# Mutating a nanobody against a META domain-containing protein

The target is a META domain-containing protein from Moraxellaceae: MKHYWVWMLLPFCLWSCSTERTLTVKKPIPSAVPPVKARVMQVGEPTTTSEIKVYGYIPDSFENSAWQFMQVNGHRLATGDLAPVIRFTYGQLSGTTGCNVYNARYHRDGLWLNVFALKMGIQPCDSLLEQQMLIHTAISQVRSVRIIQSNNYLALLDANNKLLAELKPVKVKEGS

The starting nanobody, numbered sequentially along its chain, is: EVQLVESGGGLVQAGGSLRLSCVASGITIKGRWMAWYRQPPGNERDWVATIVREKTLYADSVKGRFTVSRDNAKNTLYLQMNSLEPEDTATYYCWDKEYDIWGQGTLVTVSS

Folding the sequences together gives this model.
Amino acid sequence: MKHYWVWMLLPFCLWSCSTERTLTVKKPIPSAVPPVKARVMQVGEPTTTSEIKVYGYIPDSFENSAWQFMQVNGHRLATGDLAPVIRFTYGQLSGTTGCNVYNARYHRDGLWLNVFALKMGIQPCDSLLEQQMLIHTAISQVRSVRIIQSNNYLALLDANNKLLAELKPVKVKEGS
Amino acid sequence: EVQLVESGGGLVQAGGSLRLSCVASGITIKGRWMAWYRQPPGNERDWVATIVREKTLYADSVKGRFTVSRDNAKNTLYLQMNSLEPEDTATYYCWDKEYDIWGQGTLVTVSS
Repeated sequence: MKHYWVWMLLPFCLWSCSTERTLTVKKPIPSAVPPVKARVMQVGEPTTTSEIKVYGYIPDSFENSAWQFMQVNGHRLATGDLAPVIRFTYGQLSGTTGCNVYNARYHRDGLWLNVFALKMGIQPCDSLLEQQMLIHTAISQVRSVRIIQSNNYLALLDANNKLLAELKPVKVKEGS
Repeated sequence: EVQLVESGGGLVQAGGSLRLSCVASGITIKGRWMAWYRQPPGNERDWVATIVREKTLYADSVKGRFTVSRDNAKNTLYLQMNSLEPEDTATYYCWDKEYDIWGQGTLVTVSS
């Protein structure tokens, strides 16, 4: 399955990758931020976004990329110093909710994204509570990724190809 | 031992209502980050609703029809489901973020 990423077929049968939510509790992961486009696709029912987004390919650089959440489930998120961010680094994802850091592991096969072992900090952040809840829901529901051709934003999609989130690219810093 | 037990599932006709319960033991649920998920037959678990303190979030597919709440005195999380649709057929699970534990689930079947 991983070796099919080059062939970019949309084999919906590969969606059978397990989303096990076992009762196993993993050890806490350190909160450090380790080491930050052409396929036209019809998605299901149009929503509050444009009726059809034109999606591009996922570049190789995805595996070392950083993104700022702009909206989740139609809710705009903070900008500036409180902006929530996510970084993909070859099977590791990490970021901040604007208050708490989080990390997880991911496996990507073409457009499909399996995220697991998500750990998020528990600091009280009353002014950013809703933002943290939104970030958690997006990361826990994501099953595929797309690049939106019009603006090069990352789109996170759920198992039903419904838009979860839109993220703008940010620069990956050295040493990341 | 921390344990979550769901109940209240069953067979209901489309347009009907059902209330699910998740009774917690070994933890006090007041203020905690908890959620409802569901797993339709042959599909992956989908997020339904989250509650943290008094804040709630809902998946778009259930917004306006489902309500998550808790009764701190009974240490119980609820999911009130109204205007049920066949697409709501699933096994429903409650979840606690801090311990990353799930209940065993309760089956909801919505007939057309």

None of these binders has been made or assayed, so every structure and binding effect is a prediction.

Step 1. K97N shortens a CDR3 lysine that rests against target H136 and hydrogen-bonds to the backbone of target M120. Here is what K97N does to this binder: it sharply lowers predicted affinity. The model finds no reliable placement for the variant, perhaps because a short polar amide cannot replace lysine's hydrocarbon stem against H136. The starting design remains the current lead.

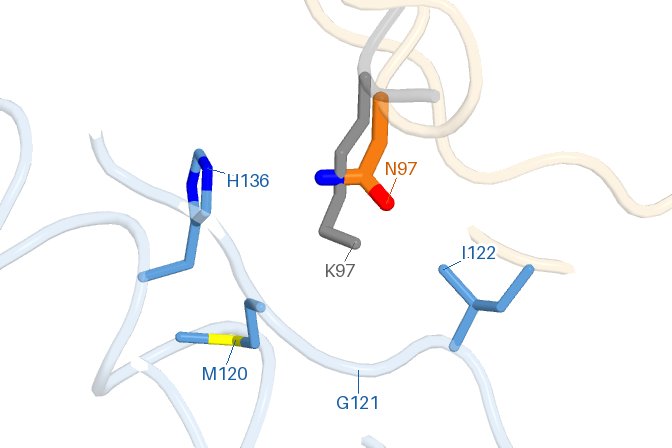
K97N is shown with the old side chain in gray, the new one in orange, and target M120, G121, I122 and H136 in blue. Throughout, dashed lines are the polar contacts of just the one model drawn; only those that persist from model to model count as bonds in the text.

Step 2. K97I gives a branched hydrocarbon to the same position, where lysine meets target M120 and H136. All told, the K97I variant is predicted to bind more strongly, and it becomes the current lead. I97 keeps the H136 contact, the binder shifts, and its W33 gains contact with target M120. The hydrogen bond is gone, which suggests that nonpolar packing matters more here.

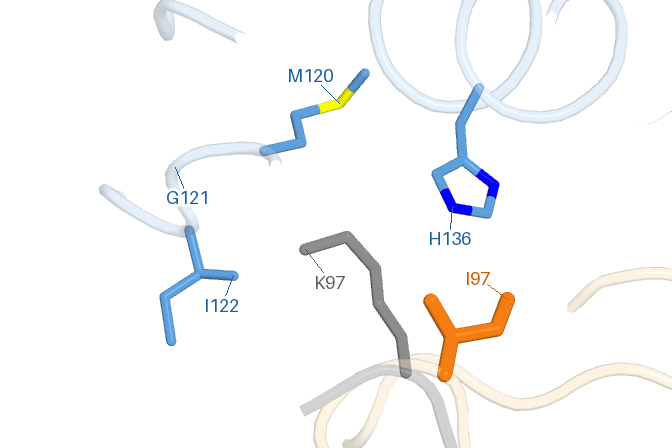
K97I is shown with target M120, G121, I122 and H136.

Step 3. L57I moves the branch point of a CDR2 side chain lying against target M133 and L134. The verdict on L57I is that computed affinity goes up, so it joins the current lead. I57 keeps both helical neighbors and adds target E130, although binder D60 loses a salt bridge to target K162. Isoleucine's shape probably fits this helix better.

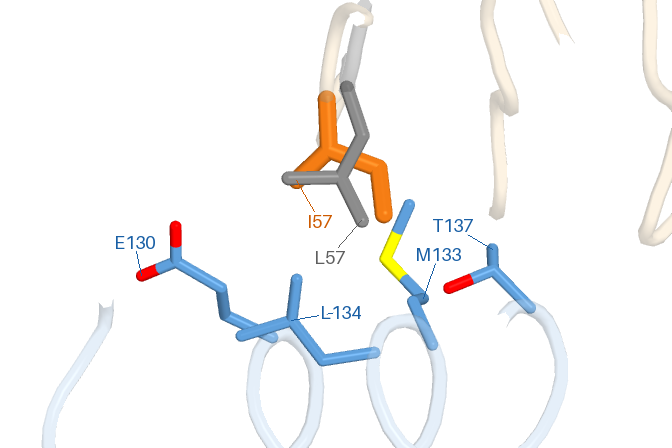
L57I is shown with target E130, M133, L134 and T137.

Step 4. V52S puts a small hydroxyl-bearing residue in CDR2, where valine touches target L129 and M133. In this part of the binding region, V52S strongly disfavors predicted binding and is dropped. S52 retains only M133. A likely cost is stripping water from a hydroxyl that these nonpolar neighbors cannot satisfy.

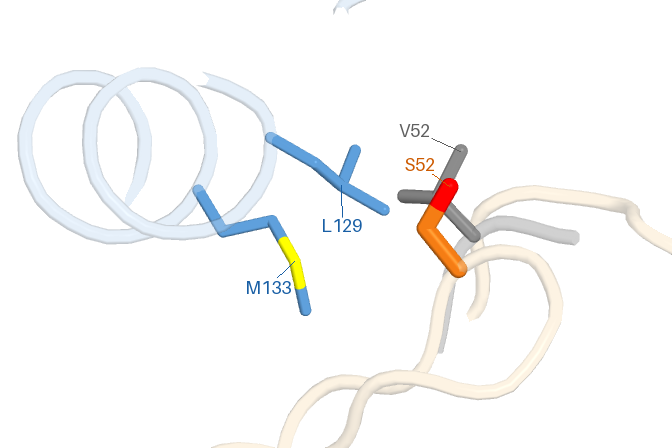
V52S is shown with target L129 and M133.

Step 5. V52W replaces that valine, beside target L129 and M133, with a bulky indole. Modelled binding with V52W worsens greatly, and valine stays. The binder docks differently, with W52 against target T96, G98, C99 and V101. The original site probably has no room for the ring.

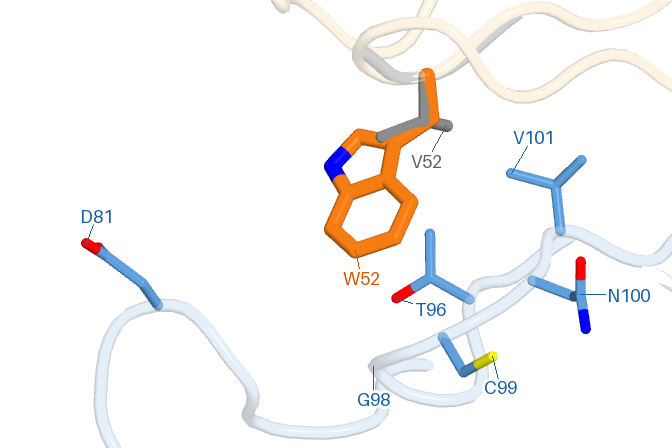
V52W is shown with target T96, G98, C99 and V101, the old binder overlaid on the new pose.

Step 6. T50H introduces an imidazole in CDR2, where threonine leans on target M133. What T50H does to this binder is lower its expected affinity steeply, so it is discarded. H50 reaches target H136 and T137 as well as M133. Extra contacts need not mean a better fit, and the ring may crowd the helix.

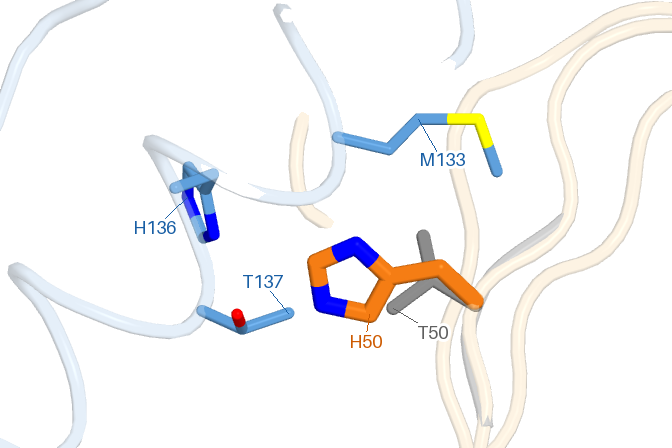
T50H is shown with target M133, H136 and T137, the old binder overlaid on the new pose.

Step 7. T50N exchanges the same threonine on target M133 for an amide. All told, the T50N variant is predicted to bind more weakly, and the current lead stands. N50 only grazes target M133, H136 and T137. Threonine's compact, methyl-bearing branch seems to supply packing that asparagine cannot.

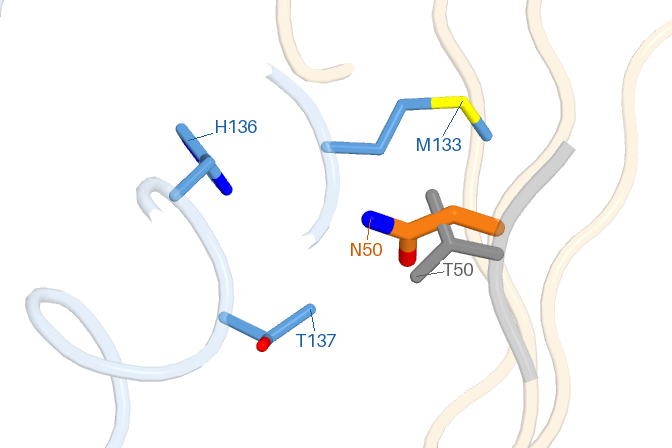
T50N is shown with target M133, H136 and T137.

Step 8. K55Y replaces a CDR2 lysine that lies along target L129, E130 and M133 and forms a salt bridge with E130. The verdict on K55Y is that computed affinity goes far down, so lysine stays. No dependable complex emerges. Tyrosine plausibly lacks both the charge and the flexibility that suit this partly acidic, partly greasy patch.

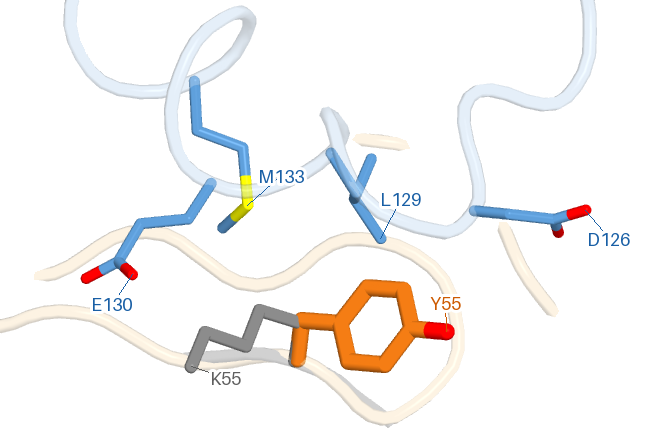
K55Y is overlaid on the earlier design's pose, with target D126, L129, E130 and M133.

Step 9. R53A trims a CDR2 arginine that, in the current lead, only brushes target loop residues P124 and D126. At this spot in the binding region, R53A heavily disfavors predicted binding and is set aside. The variant's position on the target is uncertain. Arginine's attraction to acidic D126 may matter more than its light contact suggests.

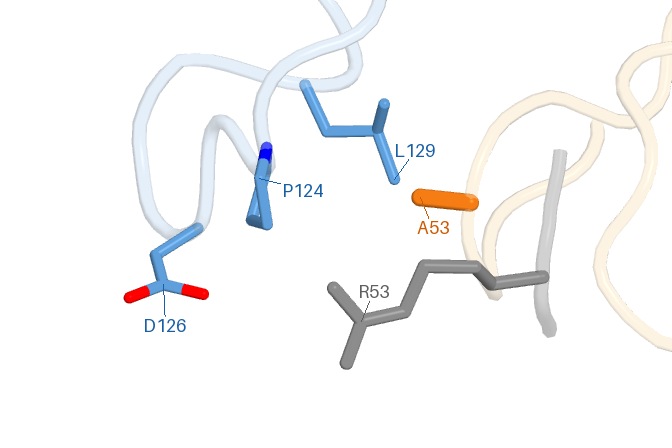
R53A is overlaid on the earlier design's pose, with target P124, D126 and L129.

Step 10. W95Y shrinks a CDR3 aromatic that sits against target H136. Predicted binding with W95Y worsens, so tryptophan is kept. The binder shifts, and Y95 meets target W7 instead. The broader indole may be needed to hold this position against H136.

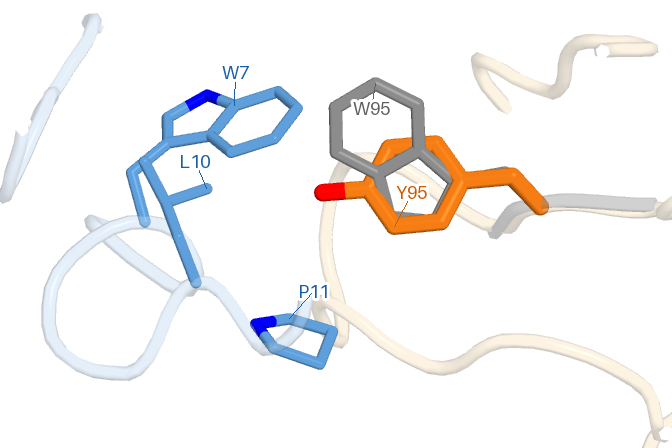
W95Y is shown with target W7, L10 and P11, the old binder overlaid on the new pose.

Step 11. T56N alters a CDR2 threonine that makes only glancing contact with target M133. Here is what T56N does: it greatly lowers predicted affinity, leaving the current lead unchanged. The model cannot place the variant with confidence, and so slight an original contact does not explain the loss.

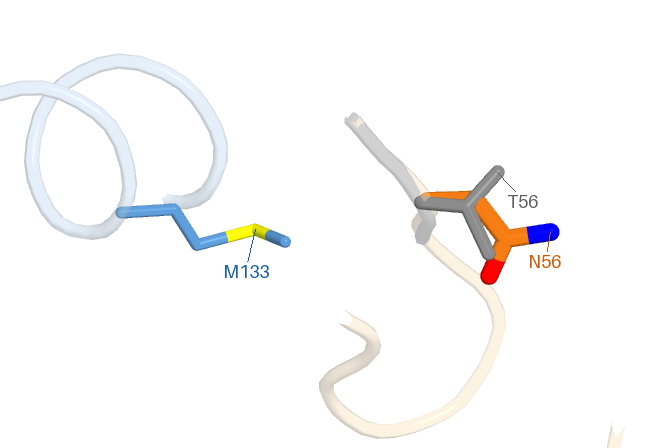
T56N is overlaid on the earlier design's pose, with target M133.

Step 12. T56Y puts a large aromatic where that threonine skims target M133. Overall, the T56Y variant is expected to bind far more weakly and is dropped. Again there is no trustworthy placement. Since two quite different replacements fare badly, threonine's β-branched shape may support the conformation of CDR2.

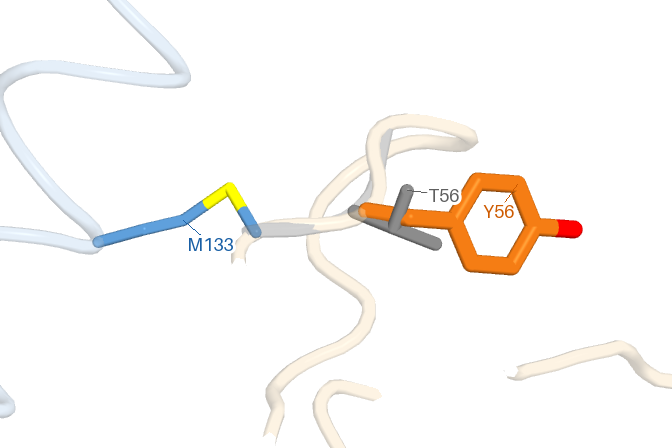
T56Y is overlaid on the earlier design's pose, with target M133.

Step 13. T50W installs the largest side chain where CDR2's T50 meets target M133. For T50W, the computed affinity reading is sharply down, and threonine stays. No binding arrangement is reliably predicted. Together with the histidine and asparagine results, this suggests a tight space that threonine fits closely.

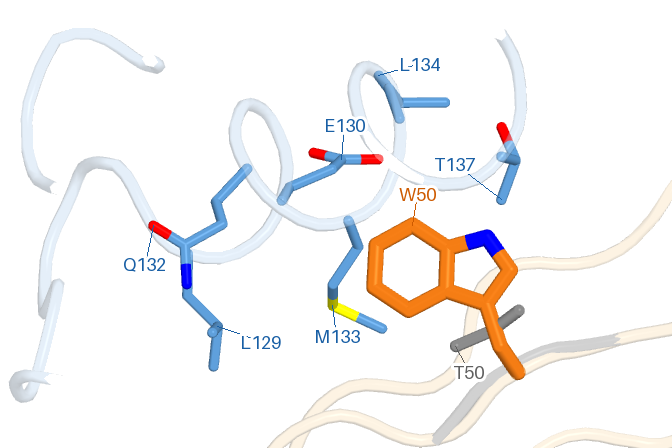
T50W is overlaid on the earlier design's pose, with target L129, Q132, M133 and T137.

Step 14. V52A cuts the CDR2 valine touching target L129 and M133 back to a methyl group. Within the binding region, V52A favors predicted binding and enters the current lead. A52 touches only M133, while binder W33 and R53 pick up target L129 and W33 leaves target M120. Alanine probably lets its neighbors close in, without serine's polarity or tryptophan's bulk.

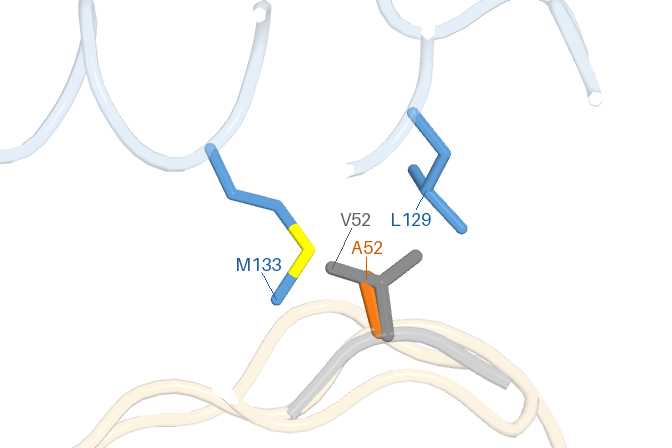
V52A is shown with target L129 and M133, the old binder overlaid on the new pose.

Step 15. Y99M swaps a CDR3 tyrosine that has no consistent target contact for a flexible methionine. Modelled binding with Y99M improves, and the variant becomes the current lead. The binder shifts, but M99 has no lasting partner either. The contacts do not explain the gain, which may arise indirectly through loop shape.

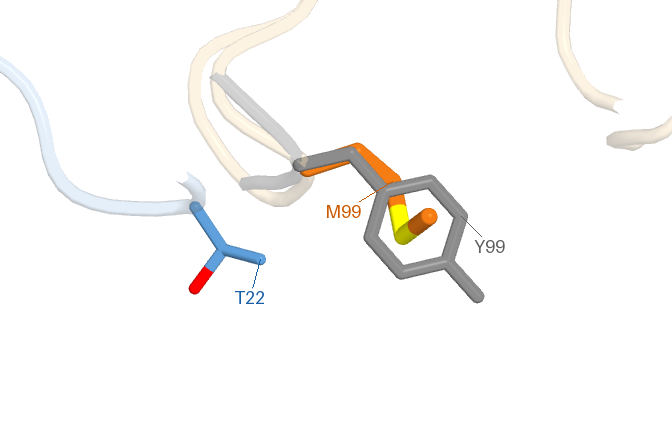
Y99M is shown with target T22, the old binder overlaid on the new pose.

Step 16. E98N shortens and neutralizes a CDR3 glutamate resting on target loop residue I122. What E98N does to this binder is cut its predicted affinity severely, so glutamate remains. N98 scarcely reaches I122, and binder W33 loses its own contact with that residue. Glutamate's longer stem may help keep this loop seated against the binder.

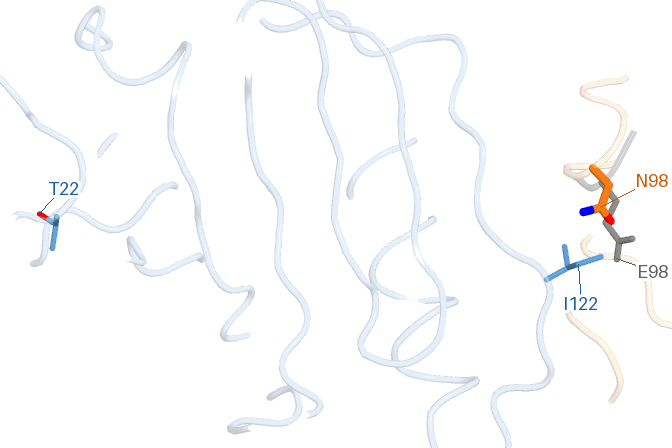
E98N is shown with target T22 and I122.

Step 17. D100E adds a methylene to a CDR3 aspartate with no persistent target contact. All told, the D100E variant is predicted to bind much more weakly and is not kept. E100 forms a salt bridge with target K119, but the binder shifts and its W33 loses target L129. The new charge pair may come at the expense of more valuable packing.

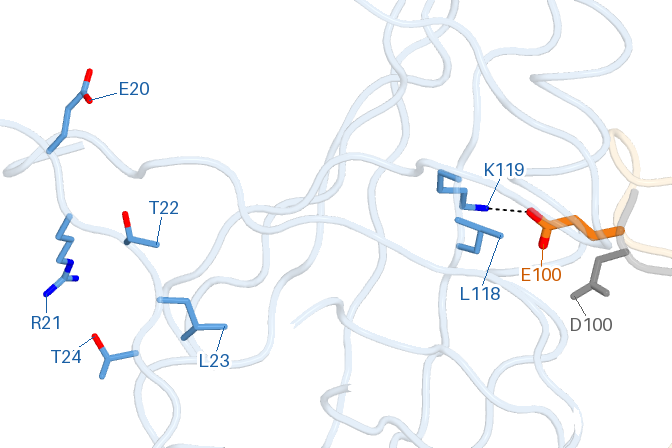
D100E is shown with target R21, T22, L118 and K119.

The best design overall is V52A+L57I+K97I+Y99M, which is predicted to bind far better than the starting nanobody and has a confidently modelled interface. Its sequence is: EVQLVESGGGLVQAGGSLRLSCVASGITIKGRWMAWYRQPPGNERDWVATIAREKTIYADSVKGRFTVSRDNAKNTLYLQMNSLEPEDTATYYCWDIEMDIWGQGTLVTVSS

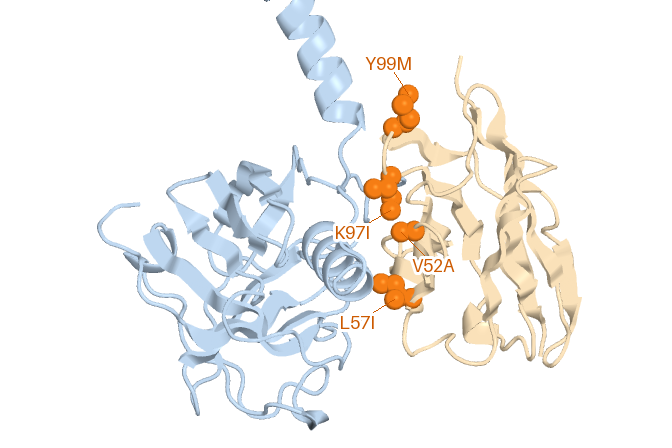
The whole final complex is shown with the target in pale blue, the binder in pale orange, and side chains that differ from the start as orange spheres.

The predictions favor a binder that fits closely against the target's helical surface from L129 to Q141, especially M133 and H136. Around target M133, they prefer compact binder side chains: threonine at 50, small nonpolar alanine at 52 and isoleucine at 57. Against target H136, they prefer a broad tryptophan at 95 and a hydrophobic isoleucine at 97. Binder W33 in CDR1 spans both patches, while framework W47 covers target T137 and Q141 and framework E44 pairs with target R143, though these binder positions are never varied.

Around this core, the predictions favor long, positive side chains at binder 53 and 55, near target D126 and E130, and glutamate at 98 against target I122. They also favor binder T56, M99 and D100, despite little or no direct contact. They disfavor bulky rings at 50, 52 or 56, short polar replacements at 52 or 97, and a new salt bridge that comes with lost packing on the helix.